# Recognition of a Bacterial S4 Domain by a Nanobody

An arginine on a strand of the target draws several binder residues at once: one offers opposite charge, others hydrogen bonds. Around it lie two quite different surroundings, an acidic patch and a greasy patch built from proline and valine. The target is a bacterial RNA-binding S4 domain-containing protein, and the binder is a nanobody, a single antibody domain with three variable loops (CDR1 to CDR3). Structures and binding effects here are computed inferences, not laboratory observations.

Target sequence: MRLDLFLKTSRLVKQRSLAKRACDGGRVKVGGRAAKASHHVHPGERLRIAYPTKVVEVEVVEVPEGNVSRARARELYRVLSEERVDEFWPDRAR

Starting nanobody: QVQLQESGGGLVQAGGSLRLSCAASGSISSINAMGWYRQAPGKQREFVAISTRYSNYPAGSVKGRFTISRDNAKNTVYLQMNSLEPEDTAVYYCNVFQSGEDYWGQGTQVTVSA

Predicted starting complex, target first:
Amino acid sequence: MRLDLFLKTSRLVKQRSLAKRACDGGRVKVGGRAAKASHHVHPGERLRIAYPTKVVEVEVVEVPEGNVSRARARELYRVLSEERVDEFWPDRAR
Amino acid sequence: QVQLQESGGGLVQAGGSLRLSCAASGSISSINAMGWYRQAPGKQREFVAISTRYSNYPAGSVKGRFTISRDNAKNTVYLQMNSLEPEDTAVYYCNVFQSGEDYWGQGTQVTVSA
Repeated sequence: MRLDLFLKTSRLVKQRSLAKRACDGGRVKVGGRAAKASHHVHPGERLRIAYPTKVVEVEVVEVPEGNVSRARARELYRVLSEERVDEFWPDRAR
Repeated sequence: QVQLQESGGGLVQAGGSLRLSCAASGSISSINAMGWYRQAPGKQREFVAISTRYSNYPAGSVKGRFTISRDNAKNTVYLQMNSLEPEDTAVYYCNVFQSGEDYWGQGTQVTVSA
């Protein structure tokens, strides 16, 4: 399964187009390296996703053949860490 | 609650083989995945292999040498480890992922001598 589709399927990103833009913008890393939206995801891989206000690291548990329910989407990965990044961005002063 | 019991670890010479087993018991409902992780001294726990409802997947570092299999009737996962290398020396942990929750075994030591 492609990384952009997995991010959407797992509901880590709301839309596949947003997932593709996140990959293209270097906000998604696999195994510590920036990954393309076309990267094929496998169980055991570590994904690091930089959101506007946080960085989340997950480990892939299951890669399904297609769409899954919302409840099952949360079972496709385990959260390794979640870290706020507010202290490091220049726009905090708003 | 889910209890995990690993067995099959030990000391083996490089090039040798071991077979690990892990039996799950207790409050078993629908197991999403059963797998193996390992941790060498001073290192982070690393993924070794997983058996999901969709596939069996070994980590790239052990592909071709390690084979995971599962007996769903016994809620037991196996790891056949062939062509063992000193770098495979670690404590091997069984993992069960059920309903979004992780359960871990106590670990079994695998030591591979040169």

Residues are numbered sequentially along each chain, not by an antibody scheme. The arginine is target R78. In the starting model, binder D102 formed a salt bridge with it, while N95 and Y37 hydrogen-bonded to it. Binder I50, F47 and Y57 lay against target P43, and R53 paired with the acids E62 and E75.

## Q98R

Q98, in CDR3, had no steady contact with the target. The mutation exchanged a neutral polar side chain for a longer, positively charged one.

Q98R — predicted call: better. It entered the parent sequence. R98 made only glancing contact with target E75, and elsewhere R53 lost its salt bridges to E62 and E75, while Y54 lost its packing on E62. Opposite charge near E75 may have helped, but the contacts alone do not account for the gain.

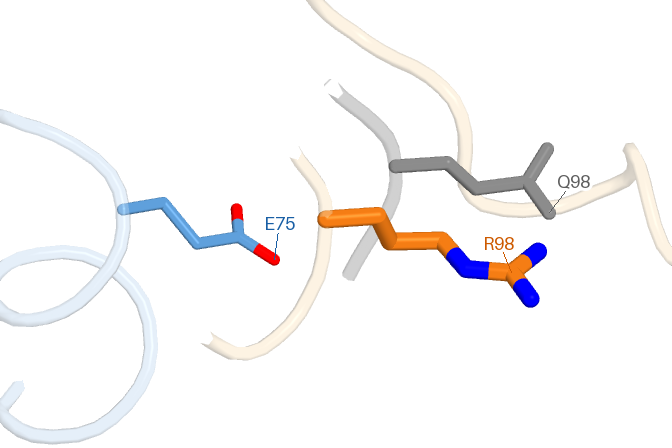
Close-up of Q98R near target E75, with the old side chain gray, the new one orange and the target blue. In every panel, a dashed line is a polar contact in that particular model; the description keeps to bonds found in a majority of the models.

## I50K

I50, in CDR2, sat against target P43 and V61, a hydrophobic contact. Lysine put a charged, flexible chain there.

The I50K variant's engagement with the target was predicted to fade severely, and the parent sequence stood. The model gave no dependable placement for K50, so its contacts cannot be read. A likely reason is the cost of placing a charge against a greasy surface.

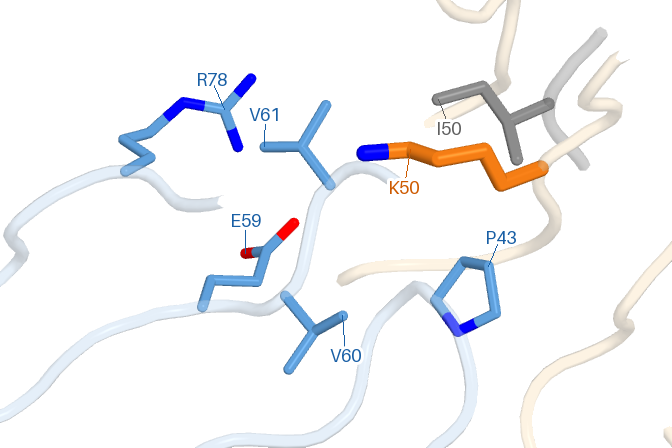
Close-up of I50K, with target P43, E59, V60, V61 and R78 drawn.

## Y57I with D102E

Two mutations were made together. Y57, in CDR2, packed on target H42 and P43; D102, in CDR3, packed on R78 and formed a salt bridge with it. Isoleucine removed an aromatic ring, while glutamate kept the negative charge on a longer side chain.

With Y57I and D102E, binding was predicted to weaken greatly, and neither was kept. No reliable pose emerged for either new residue. Loss of the ring or the altered reach of the acid could be responsible; the pair does not separate them.

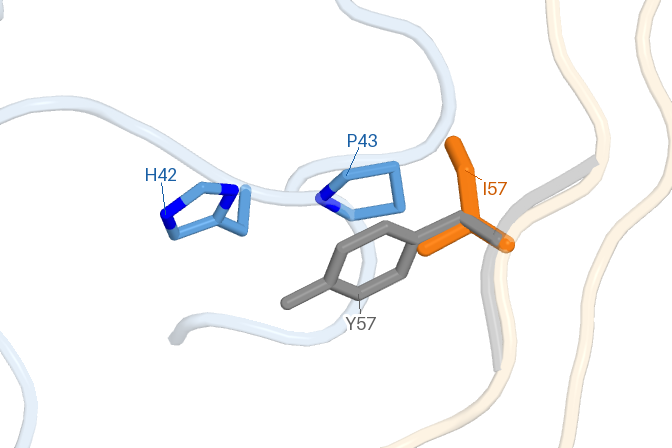
Close-up of Y57I laid onto the earlier design's pose, with target H42 and P43 drawn.

## S99R

S99, beside R98 in CDR3, hydrogen-bonded to target E75 through its backbone. The mutation added a long, positively charged side chain.

For S99R, the predicted outcome was a gain of affinity, and the parent sequence took it on. R99 only brushed E75. R53 regained its salt bridge with E62 and Y54 its packing there, while I50 lost contact with V61 and F97 with Y77. More positive charge facing an acidic patch is a plausible reason.

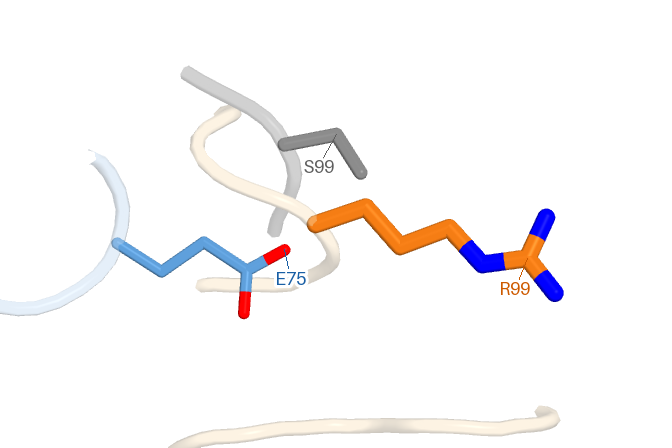
Close-up of S99R, with target E75 drawn.

## I31L

I31, in CDR1, had no steady target contact. Leucine has the same size and greasy character, but branches differently.

I31L — predicted call: better. It was carried forward. L31 itself merely grazed target E62. Elsewhere, A33 came to pack on E62, F97 on Y77, and the backbone of R99 hydrogen-bonded to E75; in exchange, N32 lost hydrogen bonds to E62 and E75, and R53 its salt bridge with E62. This mixed exchange does not clearly explain the gain.

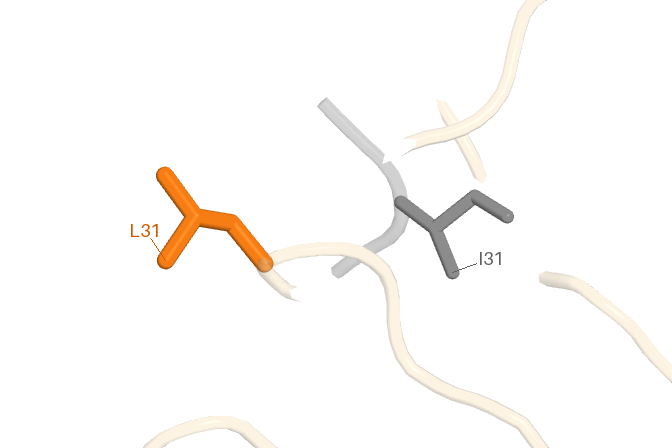
Close-up of I31L, the old binder laid onto the new pose, with no target residue close enough to be drawn.

## F97Y

F97, in CDR3, packed on target V61, E75, Y77 and R78. Tyrosine kept the ring and added a hydroxyl.

The F97Y variant's engagement with the target was predicted to remain steady, and the parent sequence was left unchanged. Y97 kept all four packing contacts and added a side-chain hydrogen bond to the backbone of Y77. The cost of burying a polar group may have offset that bond.

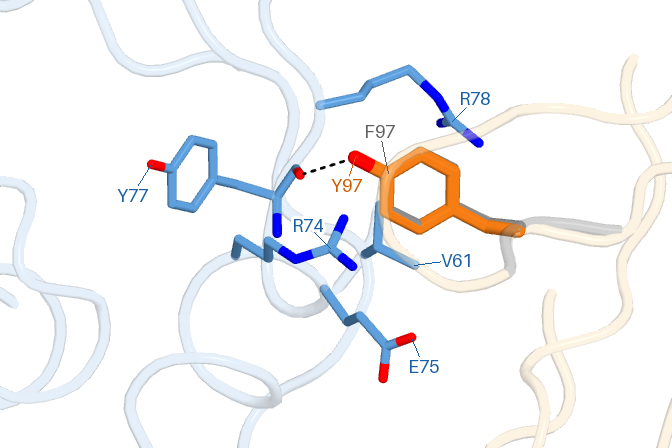
Close-up of F97Y, with target V61, R74, E75, Y77 and R78 drawn.

## S55G with F97L

S55, in CDR2, had no steady target contact; F97 still packed on V61, E75, Y77 and R78. The first mutation removed a small polar side chain, and the second replaced an aromatic ring with a smaller aliphatic group.

With S55G and F97L, binding was predicted to improve, and both joined the parent sequence. G55 remained without steady contact, and L97 kept V61, E75 and Y77 but not R78. Q44 and the backbone of R45 gained hydrogen bonds to target R46, and I50 regained V61; Y37 lost E59, and Y54 lost E62. A compact greasy residue evidently could fit at 97, but the gain cannot be assigned to either mutation.

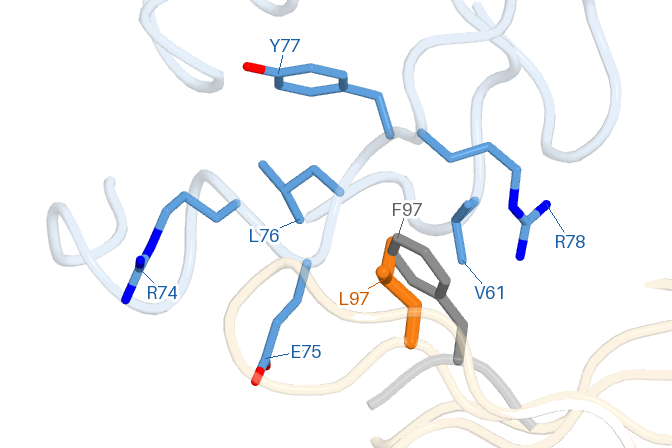
Close-up of F97L, with target V61, R74, E75, L76, Y77 and R78 drawn.

## A33P

A33, in CDR1, packed on target E62. Proline made this small residue bulkier.

For A33P, the predicted outcome was a loss of affinity, so alanine stayed. P33 touched both V61 and E62, and R53 regained a salt bridge with E62, but I50 lost V61 and L97 lost Y77. The added bulk may have disturbed neighboring hydrophobic contacts.

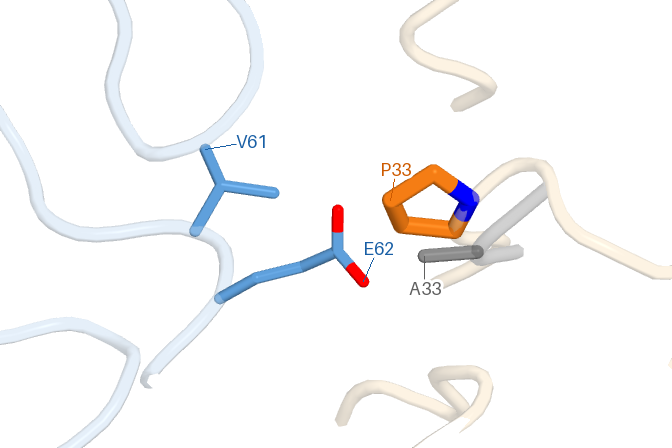
Close-up of A33P, with target V61 and E62 drawn.

## N32K

N32, in CDR1, made only slight contact with target E75. Lysine introduced a positive charge.

N32K — predicted call: worse. The parent sequence kept asparagine. K32 lay faintly against target R72. Y54 gained packing on E62, but A33 lost its contact there and R53 lost its packing on R72. Like charge near R72 probably counted against the lysine.

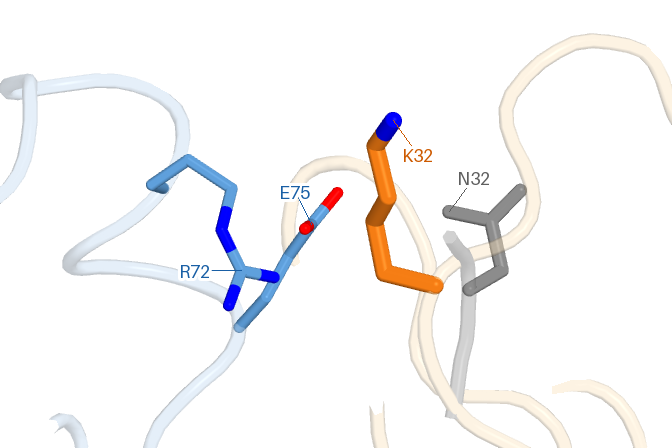
Close-up of N32K, with target R72 and E75 drawn.

## Y54F

Y54, in CDR2, packed on target V63, P64 and E65. Phenylalanine kept the ring and removed the hydroxyl.

The Y54F variant's engagement with the target was predicted to fade markedly, and tyrosine was retained. F54 still packed on P64 and E65 but not V63; A33 also lost E62, and R53 lost R72. The missing polar group may matter, though these contacts do not explain so large a drop.

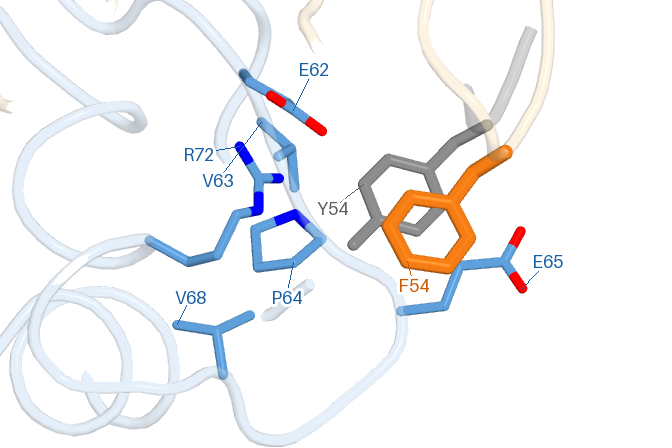
Close-up of Y54F, with target E62, V63, P64, E65, V68 and R72 drawn.

## N95L

N95, in CDR3, hydrogen-bonded to target R78. Leucine is similar in size but has no polar group in its side chain.

With N95L, binding was predicted to weaken drastically, and asparagine stayed. The model did not settle on a trustworthy position for L95. Losing a polar partner for the arginine is the likeliest reason.

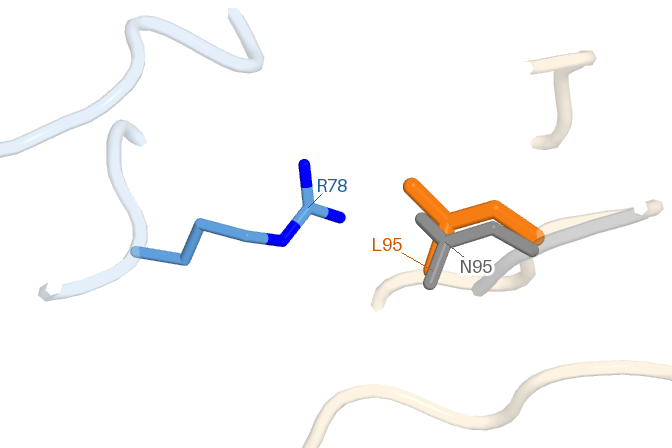
Close-up of N95L laid onto the earlier design's pose, with target R78 drawn.

## R98K

R98 touched target E75 only lightly. Lysine preserved the positive charge with a different end group.

For R98K, the predicted outcome was no change in affinity, and arginine remained. K98 made the same light contact with E75, consistent with charge mattering more than the exact side chain.

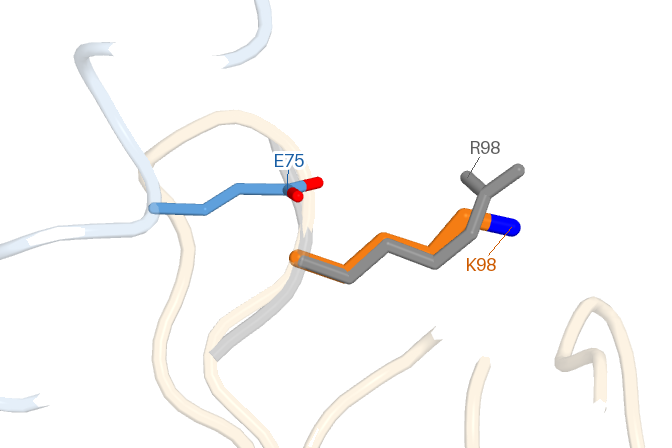
Close-up of R98K, with target E75 drawn.

## I50W with Y57V

I50 packed on target P43 and V61, and Y57 on P43. Together, the mutations put a large aromatic residue at 50 and a small aliphatic one at 57.

I50W with Y57V — predicted call: far worse. The parent sequence kept both original residues. Neither replacement had a dependable pose. Excess bulk at 50, lost aromatic surface at 57, or both could be responsible.

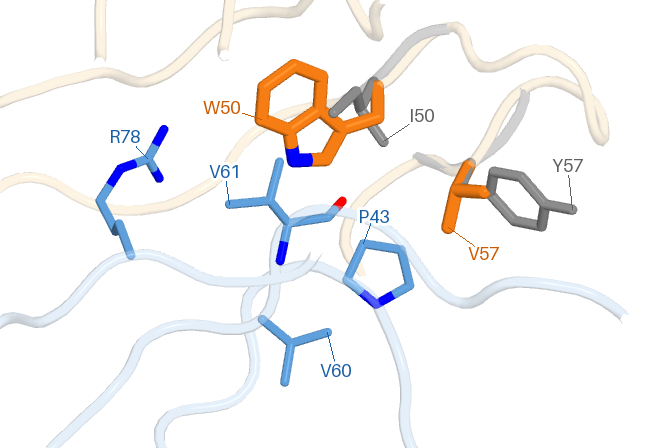
Close-up of I50W and Y57V laid onto the earlier design's pose, with target P43, V60, V61 and R78 drawn.

## R99G with D102Y

R99 hydrogen-bonded to target E75 through its backbone, while D102 packed on R78 and formed a salt bridge with it. Glycine removed one side chain; tyrosine replaced an acid with a neutral ring.

The R99G and D102Y variant's engagement with the target was predicted to fade profoundly, and neither mutation was kept. No firm pose was available for either residue. Tyrosine cannot supply the negative charge that paired with R78, but the share owed to each mutation is unknown.

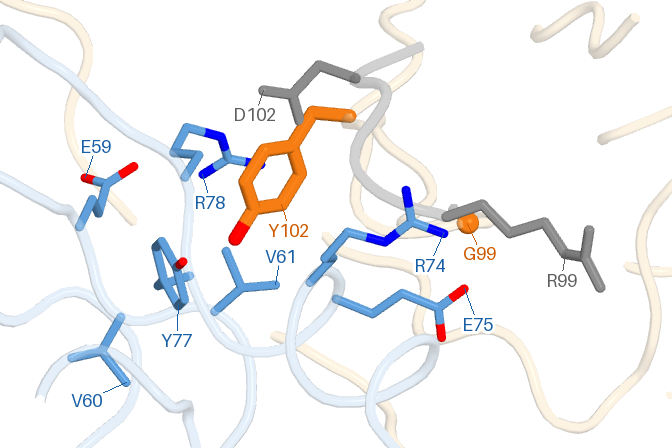
Close-up of D102Y and R99G laid onto the earlier design's pose, with target E59, V60, V61, R74, E75, Y77 and R78 drawn.

## R99L

R99 was tested alone here, its backbone still hydrogen-bonded to target E75. Leucine removed the positive charge.

With R99L, binding was predicted to weaken, and arginine stayed. L99 kept the backbone hydrogen bond; Y54 gained packing on E62 while A33 lost it. Since the bond survived, the missing charge near E75 is a reasonable explanation.

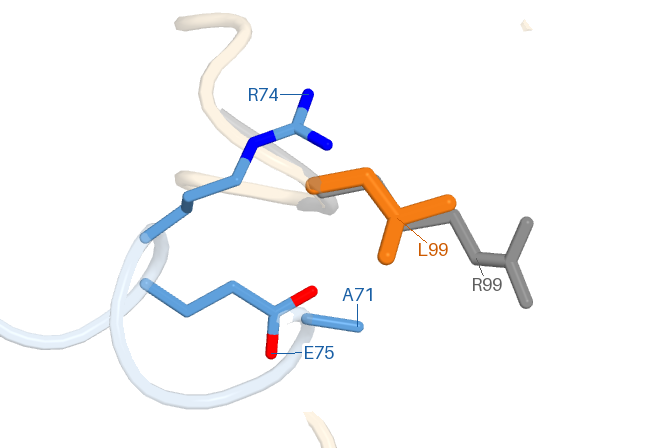
Close-up of R99L, with target A71, R74 and E75 drawn.

## L97P

L97 packed on target V61, E75 and Y77. Proline offered a smaller, ring-closed side chain.

For L97P, the predicted outcome was a severe loss of affinity, and leucine remained. P97 had no reliable placement. Reduced hydrophobic reach may have contributed, but the missing pose leaves the cause open.

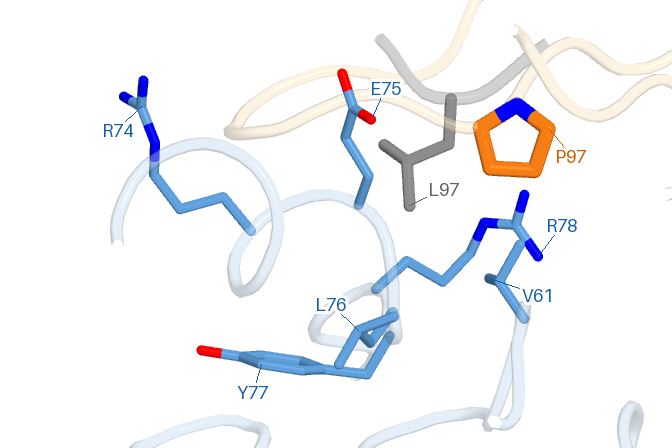
Close-up of L97P laid onto the earlier design's pose, with target V61, R74, E75, L76, Y77 and R78 drawn.

## The resulting interface

The best design overall carried I31L, S55G, F97L, Q98R and S99R, and was predicted to bind far better than the starting nanobody.

Final nanobody: QVQLQESGGGLVQAGGSLRLSCAASGSISSLNAMGWYRQAPGKQREFVAISTRYGNYPAGSVKGRFTISRDNAKNTVYLQMNSLEPEDTAVYYCNVLRRGEDYWGQGTQVTVSA

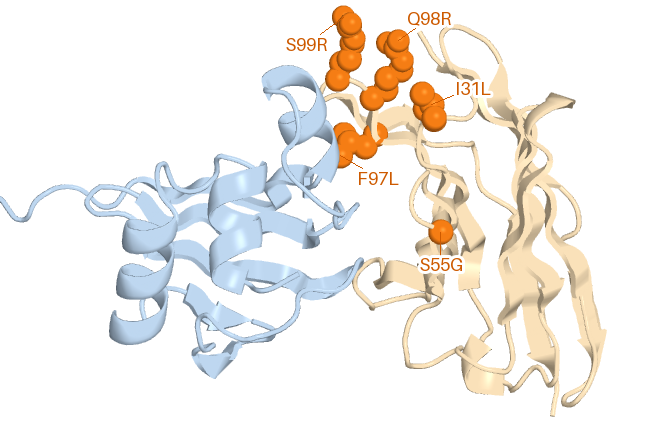
The whole final complex, with the target pale blue, the binder pale orange and the side chains that differ from the start shown as orange spheres.

## What this target wants from a binder

The predictions favor a polar and acidic grip on target R78. N95 supplies a hydrogen bond, and its replacement by leucine was costly. D102 supplies a salt bridge; both changes there came with other mutations, so its importance is likely rather than isolated.

Against P43 and V61, they favor a mid-sized greasy residue at 50 and discourage lysine. Tryptophan at 50 is doubtful, having been tested only alongside Y57V. An aromatic residue at 57 also seems worth keeping, though it was changed only in pairs. Position 97 tolerated phenylalanine or tyrosine equally, and leucine served in the best design, but proline fared badly.

Near E75, positive charge is favored at 98 and 99: arginine and lysine were equivalent at 98, and leucine was worse than arginine at 99. That preference does not extend to 32, where lysine came near R72. Tyrosine at 54 and small alanine at 33 are best retained, even though the contacts only partly explain why.